Fitting a nanobody to the RelE toxin

A protein surface that mixes greasy side chains with charges of both signs poses an awkward chemical problem. A binder has to cover the nonpolar parts closely, and any polar group it buries along the way needs a partner to replace the water it loses. The surface here belongs to RelE from Actinomycetes, the mRNA-degrading endonuclease of a RelBE toxin-antitoxin system. The binder is a nanobody (VHH) of 117 residues.

Target sequence: MSQAYEVRLASPARRDLRSVPPRIVPAIVEFLYGELARNPKRVGKALERELEGYWSARRGPYRIIYRIDDDQLIVLVVNVDHRADVYRPR

Starting nanobody: EVQLVESGGGLVQPGGSLRLSCVGSGRSSGTLDTGWYRQAPGQEPEFLARINVFGGIYYADSVKGRFTISRDLAKSTVYLQMDYLKPEDTAVYYCNAFDARREEEAWGQGTQVTVSS

Predicted complex (target, then binder):
């Protein structure tokens, strides 16, 4: 039973993590290699139109932007962004 | 492959403004994480600004308040508006984008910006 994806960090995501406060990085990494790796389609949502092919998930105030390769079971994390969801501020 | 072409460089007097453009083309689909860098002779390359896939924007402290990055998705173009230019802004300016499909960075050829009296 193969449920987990291999998570890879693209160069922009690695750069983004260097800008995250060091005390918060472990929580983000735990999410990426835990919940995101196990269920990338459940923990996030597919984006549309100009963002087609990307997915977005939230971990606290951080938004994770990624792609899914179902053939190789790879999740490529492209960005880790610290911005409030302006469409749904709650 | 994504191909990037910069334009908008030139000679400008101190205090002036320029708008650089980075036009993307090629087979990569979707929106790209795109940024601007510059390099002056004898200097290390310097990050200036970037706009990520979701539209998040980040600036280097050295240019915050003077430079503005923006994006026109319909034209596949990312802009760098540069205001209040100083002689120390003289450099070759490069755009860079990440092609997530190929897991590769793409670089433009660069455009010269010269700020001089």
């Amino acid at each position: 039973m193969s449920q987990a994806y291999e998570v890879r960090l693209a160069s922009p995501a690695r750069r983004d993590l260097r800008s995250v406060p060091p005390r918060i990085v472990p929580a983000i990494v735990e999410f990426l290699y835990g919940e995101l790796a196990r269920n990338p389609k459940r923990v996030g949502k597919a984006l549309e139109r100009e963002l087609e092919g990307y997915w977005s998930a939230r971990r606290g105030p951080y938004r994770i932007i990624y792609r899914i390769d179902d053939d190789q079971l790879i999740v490529l994390v492209v960005n880790v962004d610290h911005r409030a969801d302006v469409y749904r501020p709650r | 492959e994504v191909q990037l072409v910069e334009s908008g460089g030139g000679l400008v007097q101190p205090g002036g403004s320029l708008r650089l453009s980075c036009v993307g083309s090629g087979r990569s689909s979707g929106t790209l994480d795109t940024g601007w860098y510059r390099q002056a002779p004898g200097q290390e390359p310097e990050f200036l600004a970037r706009i990520n896939v979701f539209g998040g924007i980040y600036y280097a402290d050295s240019v915050k308040g003077r430079f503005t990055i923006s994006r026109d998705l319909a034209k596949s173009t990312v802009y760098l508006q540069m205001d209040y230019l100083k002689p120390e802004d003289t450099a070759v300016y490069y755009c860079n984008a990440f092609d997530a499909r190929r897991e590769e960075e793409a670089w433009g050829q660069g455009t010269q910006v010269t700020v001089s009296s």

Every structure and outcome below comes from computation, and no affinity has been measured. Residues are numbered sequentially along each chain, so the nanobody's numbers follow no antibody scheme. Each step makes one substitution in the parent, the best design so far, and is compared with it. Substitutions are always in the nanobody, whose three binding loops are CDR1, CDR2 and CDR3.

1. What does V53I do in CDR2? Val53 rests against the target's Tyr54 and Ile65, and its backbone hydrogen-bonds to the target's Asn79. Result: The modelled interface deteriorates, and the parent stays. Ile53 keeps only the Tyr54 contact. The nanobody's Ala100 reaches the target's Val78, but its Thr31 and Glu105 lose hydrogen bonds. The space probably fits valine so closely that one extra carbon shifts the loop.

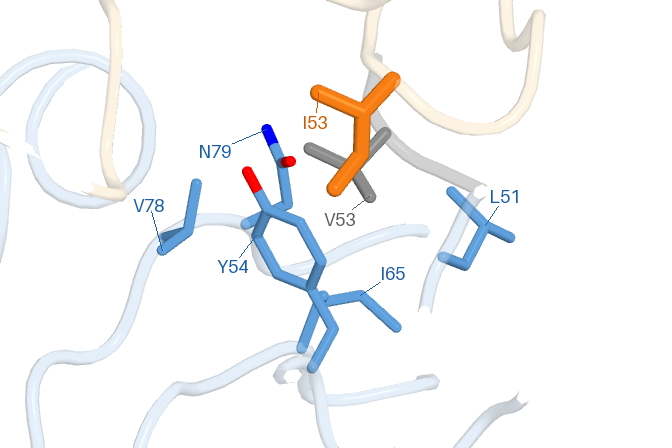
V53I beside the target's Leu51, Tyr54, Ile65, Val78 and Asn79, with the old side chain gray, the new one orange and target residues blue, as in all close-ups. Dashes in these pictures mark polar contacts in a single prediction; the discussion ignores those that don't recur across predictions.

2. How does G30R play out in CDR1? Gly30 only grazes the target's Glu50, and arginine brings a long, positively charged side chain. Result: Predicted binding is essentially unchanged, so Gly30 stays. Arg30 finds no lasting partner. The nanobody's Phe54 picks up the target's Ser56, while its Thr31 loses hydrogen bonds. An opposite charge in the neighbourhood seems to count for little unless the two actually meet.

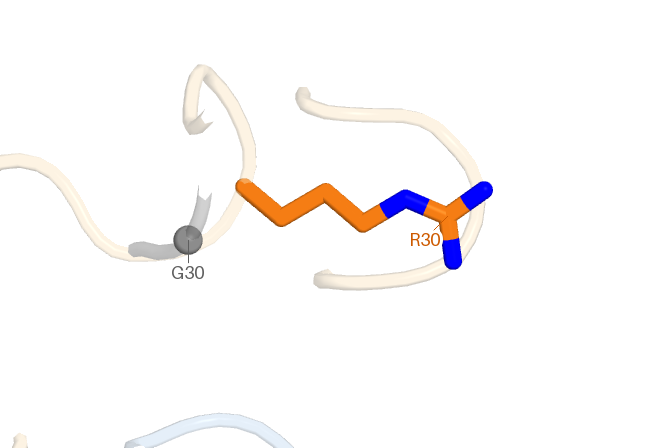
G30R, with the old binder laid onto the new pose and no target residue close enough to draw.

3. What follows from F98V in CDR3? The ring of Phe98 lies against the target's Ala10 and Pro12. Valine is also nonpolar, but much shorter. Result: The predicted loss is large, and the substitution is dropped. The model can no longer place the nanobody with confidence. Aromatic rings sit well against proline, and valine probably cannot reach far enough to cover the same surface.

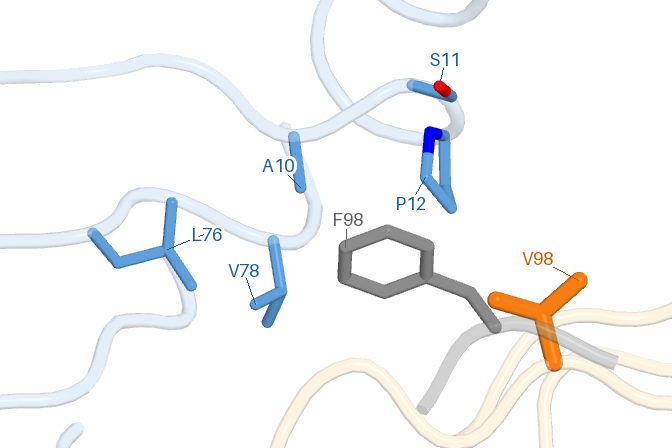
F98V with the target's Ala10, Ser11, Pro12, Leu76 and Val78.

4. What is the effect of D33S? Asp33, in CDR1, touches the target's Pro12 and hydrogen-bonds to its Asn79. Serine is smaller and uncharged. Result: By the model, this variant is far less likely to bind, so Asp33 remains. No reliable binding arrangement emerges. A plausible reading is that a short hydroxyl cannot replace the carboxylate as a partner for the Asn79 amide.

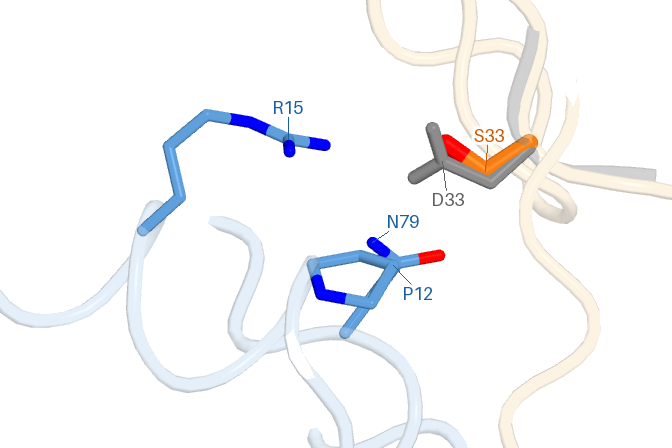
D33S, laid onto the earlier design's pose, with the target's Pro12, Arg15 and Asn79.

5. What happens when T31S removes a methyl group from CDR1? Thr31 touches the target's Leu51 and hydrogen-bonds to the backbone of its Glu50. Its own backbone also bonds to the target's Glu50 and Tyr54. Result: The prediction holds about level, and the parent is kept. Ser31 retains the Leu51 contact and the bonds made through its backbone. The other bond to Glu50 disappears, as does the one from the nanobody's Glu105 to the target's Ser11. The methyl group appears to contribute little.

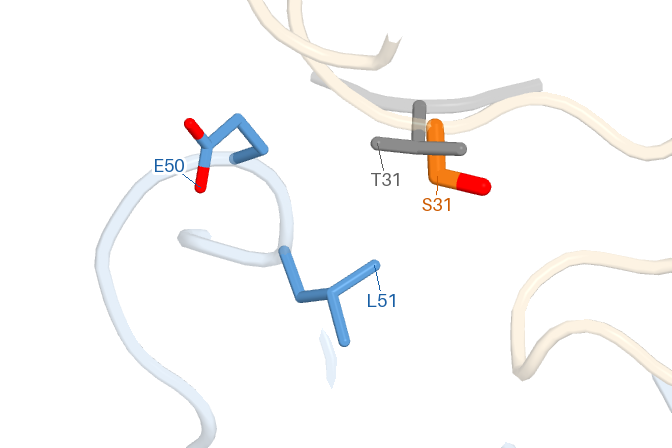
T31S next to the target's Glu50 and Leu51.

6. How does T31L compare? Leucine puts a larger, purely nonpolar side chain where Thr31 meets the target's Glu50, Leu51 and Tyr54. Result: There is no clear predicted gain or loss, and Thr31 stays. Leu31 makes no persistent contact, but the neighbouring Leu32 now settles against the target's Leu51 and Tyr54. CDR1 seems to have more than one way of covering this patch, which would explain why both serine and leucine are tolerated.

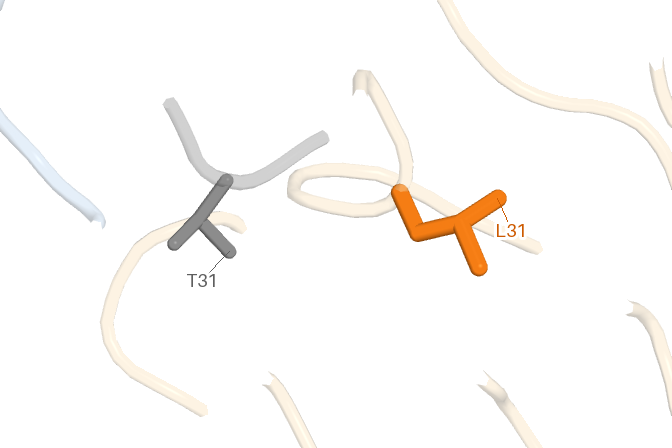
T31L, with the old binder laid onto the new pose and no target residue near enough to show.

7. What does D33Y make of the position beside the target's Pro12 and Asn79? Asp33 touches the first and hydrogen-bonds to the second, and tyrosine offers a ring and a hydroxyl instead. Result: This variant is predicted to bind more weakly and is set aside. Its placement on the target is uncertain, so there are no new contacts to read. Since both a smaller and a larger neutral residue do worse, the position probably depends on aspartate's charge, its length, or both.

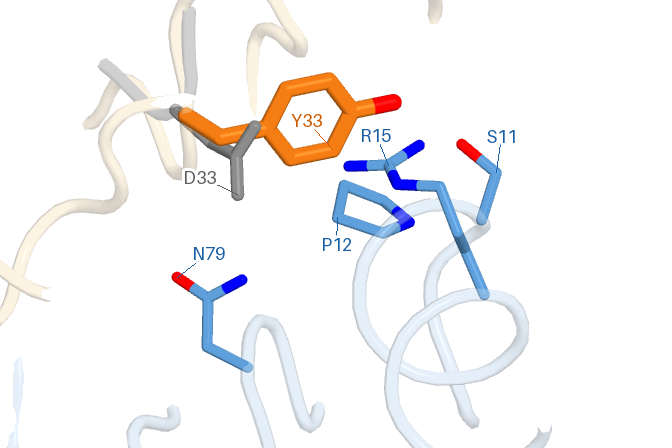
D33Y, laid onto the earlier design's pose, with the target's Ser11, Pro12, Arg15 and Asn79.

8. What does N52R change in CDR2? Asn52 lies against the target's Asn79, and arginine is longer and positively charged. Result: The predicted gain is large, and this design becomes the parent. Arg52 keeps the Asn79 contact and forms salt bridges with the target's Asp16 and Asp81. In CDR1, Leu32 comes to rest on the target's Leu51 and Tyr54 as Thr31 gives up hydrogen bonds. That exchange made no difference in step 6, so the salt bridges are the likelier cause. Arginine's broad charged tip is well suited to linking an acid on a helix with another on a strand.

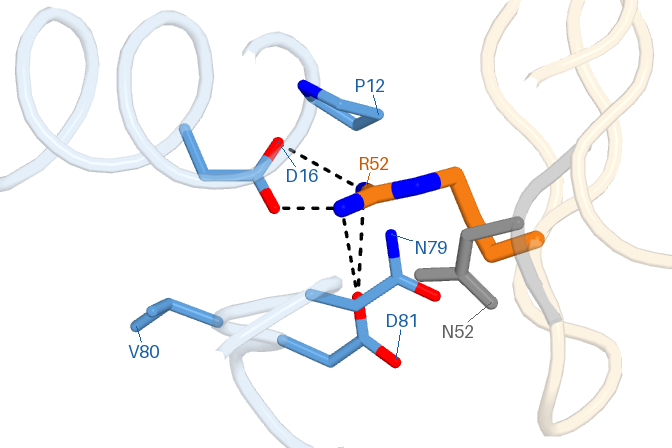
N52R among the target's Pro12, Asp16, Asn79, Val80 and Asp81.

9. How does V53L fare next to Arg52? In this parent, Val53 touches the target's Tyr54, Ile65 and Asn79, with its backbone hydrogen-bonded to Asn79. Result: The modelled interface deteriorates sharply, and valine stays. Leu53 contacts the target's Leu51 and Ile65, but loses Tyr54 and the backbone bond. Arg52 also comes away from Asn79. As with isoleucine, the extra bulk probably pushes the loop off the target's strand.

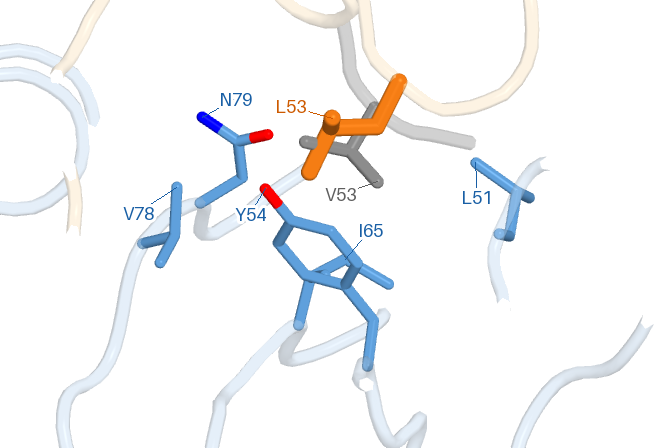
V53L with the target's Leu51, Tyr54, Ile65, Val78 and Asn79.

10. And what about V53Q? Glutamine places a flexible, polar side chain where Val53 meets the target's Tyr54, Ile65 and Asn79. Result: The model finds the variant much less likely to bind, and the parent stands. It yields no trustworthy complex. All three replacements at this position are larger than valine, which points to a size limit. Burying an amide against nonpolar neighbours may add to the cost.

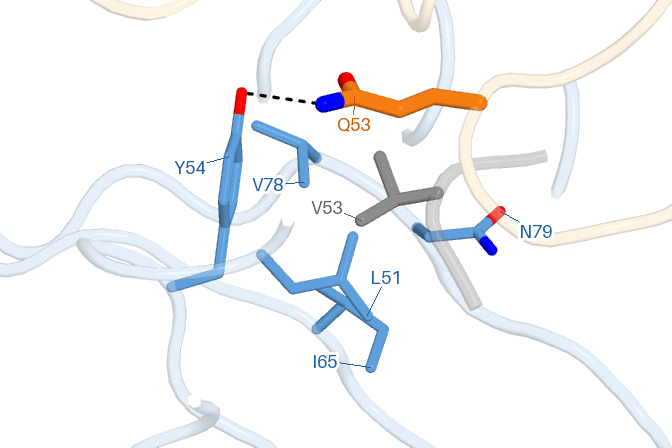
V53Q with the target's Leu51, Tyr54, Ile65, Val78 and Asn79.

11. What comes of E103F in CDR3? Glu103 leans on the target's Leu76, and phenylalanine swaps its acid for a nonpolar ring. Result: Binding is predicted to be much weaker, so Glu103 is retained. Phe103 still touches Leu76, while the nanobody's Phe98 loses the target's Val78. These changes hardly explain so large a drop. The target's Arg8 is nearby, so the negative charge may matter more than the leucine contact suggests.

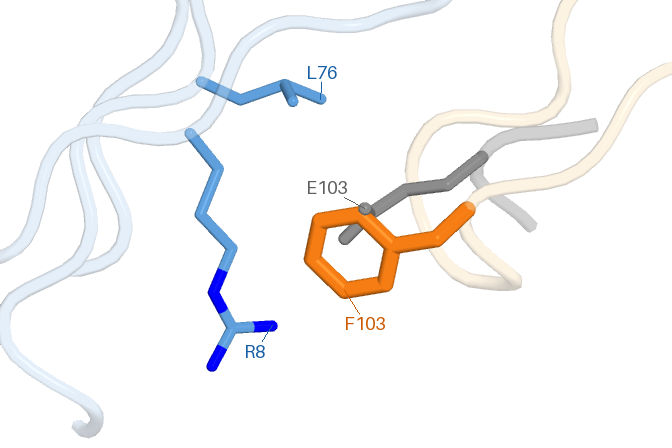
E103F near the target's Arg8 and Leu76.

12. What happens when E105Q neutralises a CDR3 residue? In this parent, Glu105 hydrogen-bonds to the target's Ser11 and forms a salt bridge with its Arg15. Result: The modelled interface is about as good as before, and the parent is unchanged. Gln105 merely brushes Arg15. The nanobody's Asp33 loses the target's Pro12, and its Phe98 loses Leu76. The salt bridge appears dispensable, perhaps because water competes for both partners.

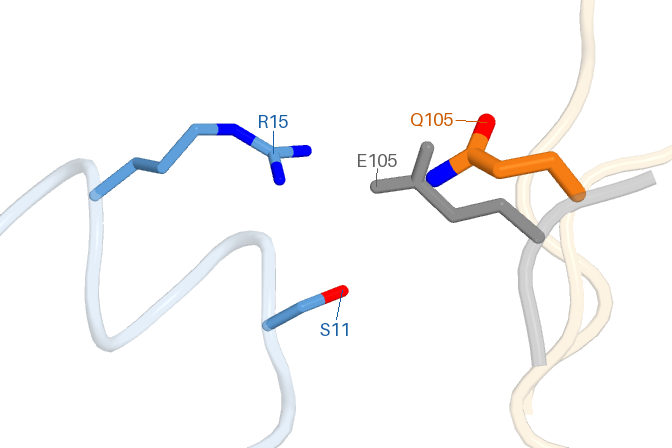
E105Q beside the target's Ser11 and Arg15.

13. How does the interface respond to F54V? Phe54, in CDR2, spans the target's Leu47, Leu51, Arg63 and Ile65. Result: A predicted loss leaves Phe54 in place. Val54 reaches only Ile65. The nanobody's Ala100 gains the target's Tyr54, but Asp33 and Phe98 again lose their contacts with Pro12 and Leu76. Valine is probably too short to fill this largely nonpolar patch.

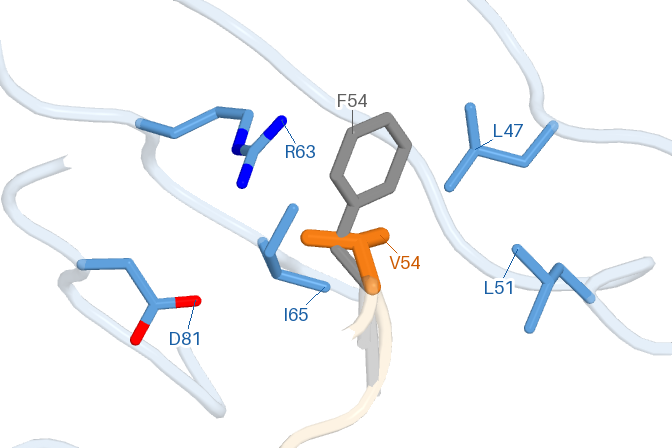
F54V with the target's Leu47, Leu51, Arg63, Ile65 and Asp81.

14. What does R50M do in CDR2? Arg50 sits close to the target's Arg15 and Arg90, which carry the same charge. Methionine is long but neutral. Result: The predicted loss is severe, and Arg50 stays. The model does not settle on a dependable pose, and the parent's contacts do not explain why. Arg50 may support its own loop or balance the nanobody's Asp33. Like charges sitting close together are not enough to show that a residue is harmful.

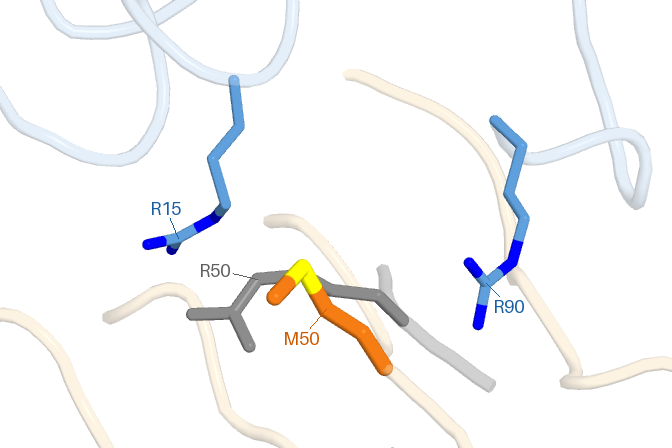
R50M with the target's Arg15 and Arg90.

15. What is the outcome of reversing a charge with E105R? Glu105 pairs with the target's Arg15 and hydrogen-bonds to its Ser11. Result: This design is far less likely to bind, by the model, and is discarded. Its position on the target cannot be pinned down. Since neutral glutamine is tolerated, losing the salt bridge is unlikely to be the main cause. A longer, positive side chain facing Arg15 is the better suspect.

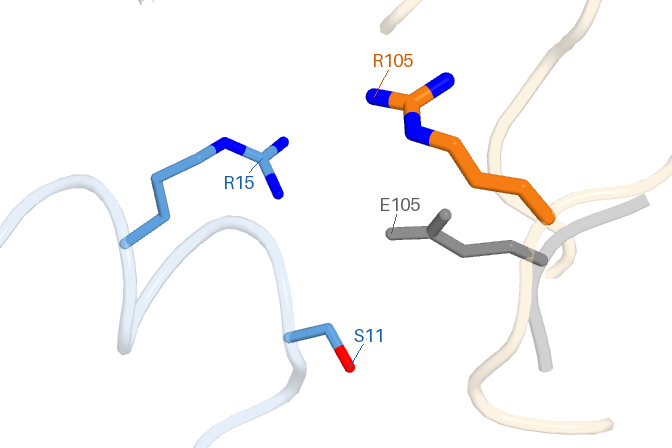
E105R beside the target's Ser11 and Arg15.

16. What does G56S do in CDR2? Gly56 has no regular contact with the target, and serine adds a small polar side chain. Result: The modelled interface improves, making this the new parent. Ser56 touches the target's Asp81, and the nanobody's Tyr58 hydrogen-bonds to the same residue. Elsewhere, Asp33 loses the target's Pro12, Phe98 loses Leu76, and Glu105 loses its bond to Ser11. The gain probably comes from surrounding Asp81 more fully, since hydroxyls suit a carboxylate.

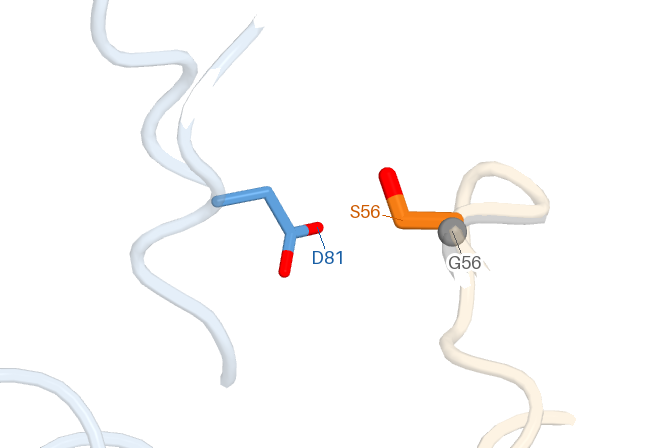
G56S next to the target's Asp81.

17. How does E105W fare? Glu105 now holds just its salt bridge with the target's Arg15, and tryptophan replaces the acid with a large ring system. Result: The variant is predicted to bind more weakly, and Glu105 remains. Trp105 hydrogen-bonds to the target's Ser11 and rests on its Pro12. The nanobody's Tyr58 gains contacts with the target's Asp85 and Arg90, but Arg52 also ends up near the like charge of Arg90. New contacts need not mean a better fit. Alongside the glutamine and arginine results, this suggests the position prefers something of glutamate's size.

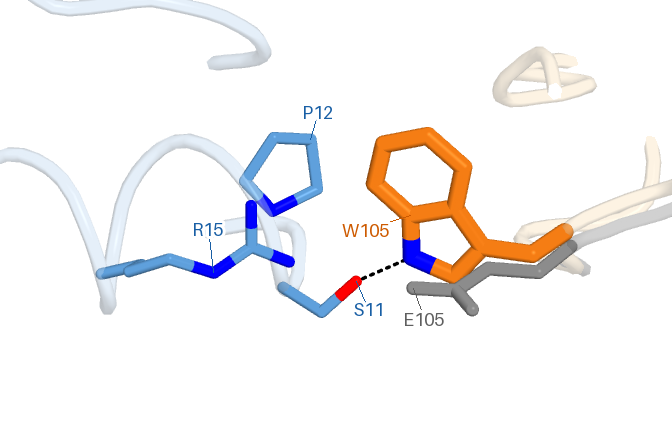
E105W with the target's Ser11, Pro12 and Arg15.

18. What is the effect of I57T? Ile57, in CDR2, makes no consistent contact with the target. Threonine is similarly branched, but smaller and more polar. Result: A predicted gain carries Thr57 into the parent. It stays clear of the target too, but other residues shift. The nanobody's Asp33 regains the target's Pro12, Arg52 lies closer against Asp16, and Phe54 firms up its contact with Leu51, while Tyr58 loses its bond to Asp81. The benefit is presumably indirect, perhaps through the way CDR2 sits.

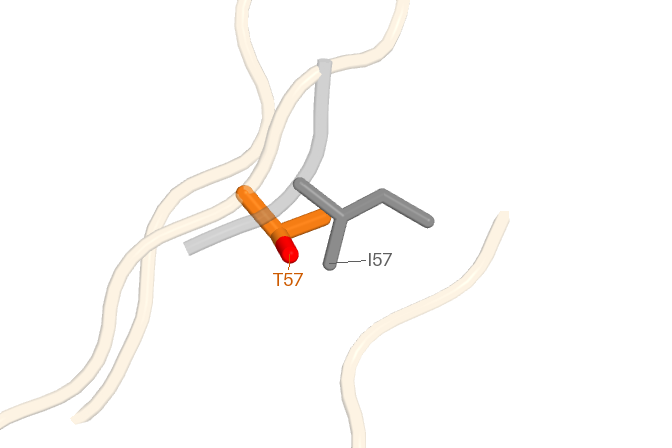
I57T, with no target residue close enough to draw.

19. What does F54L do? Phe54 covers the target's Leu47, Leu51, Arg63 and Ile65, and leucine trades its ring for a branched aliphatic group. Result: Predicted binding is about the same, so the parent is kept. Leu54 holds on to Ile65 and reaches the target's Val86, leaving the other partners behind. Given the loss with valine, nonpolar reach seems to matter more here than aromaticity.

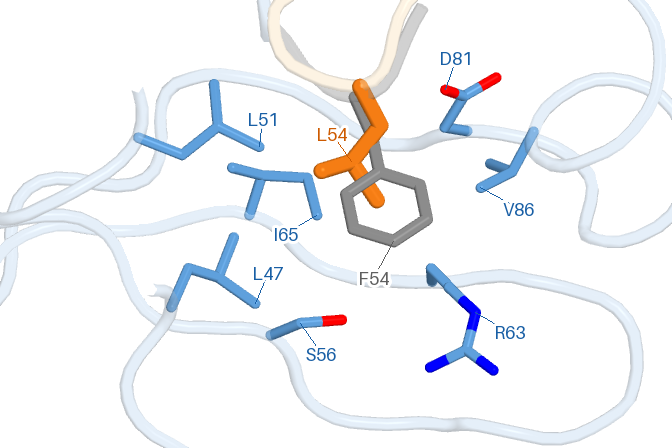
F54L with the target's Leu47, Leu51, Ser56, Arg63, Ile65, Asp81 and Val86.

The best design is the one from step 18, which carries N52R, G56S and I57T, all in CDR2. It is predicted to bind far more tightly than the starting nanobody, and its interface is modelled with confidence.

Final nanobody: EVQLVESGGGLVQPGGSLRLSCVGSGRSSGTLDTGWYRQAPGQEPEFLARIRVFGSTYYADSVKGRFTISRDLAKSTVYLQMDYLKPEDTAVYYCNAFDARREEEAWGQGTQVTVSS

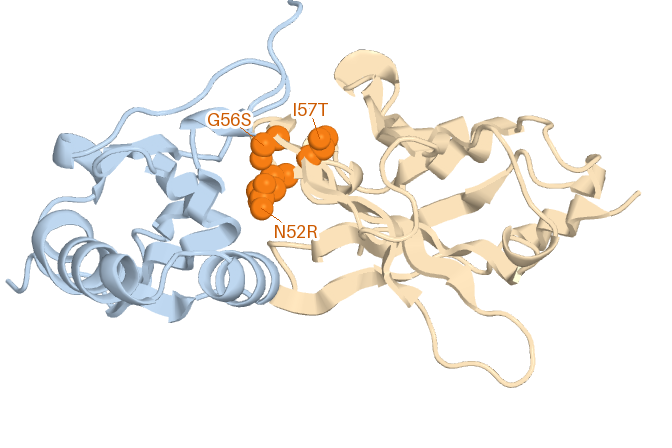
The final complex, with the target pale blue, the nanobody pale orange and the side chains that differ from the start shown as orange spheres.

What does RelE want from a binder? The predictions favor a CDR2 that serves both its acidic and its nonpolar residues. Arginine at nanobody position 52 bridges the target's Asp16 and Asp81, and in the final design serine at 56 hydrogen-bonds to Asp81 as well. Position 53 does best as a compact valine, against the target's Tyr54 and Ile65 with its backbone bonded to Asn79. Position 54 needs a sizeable nonpolar side chain, phenylalanine or leucine, over Ile65. Threonine at 57 helps without touching the target.

Around that core, the predictions favor keeping Asp33 opposite the target's Asn79, Phe98 over its Ala10 and Pro12, and Arg50 despite the positive charges nearby. They also favor Glu103, which in the final design forms a salt bridge with the target's Arg8. Position 105 accepts glutamate or glutamine, and positions 30 and 31 tolerate the changes tried. The changes to avoid, by the model, are anything larger than valine at 53, shrinking 54 or 98 to valine, removing the charge at 33, 50 or 103, and placing arginine or tryptophan at 105.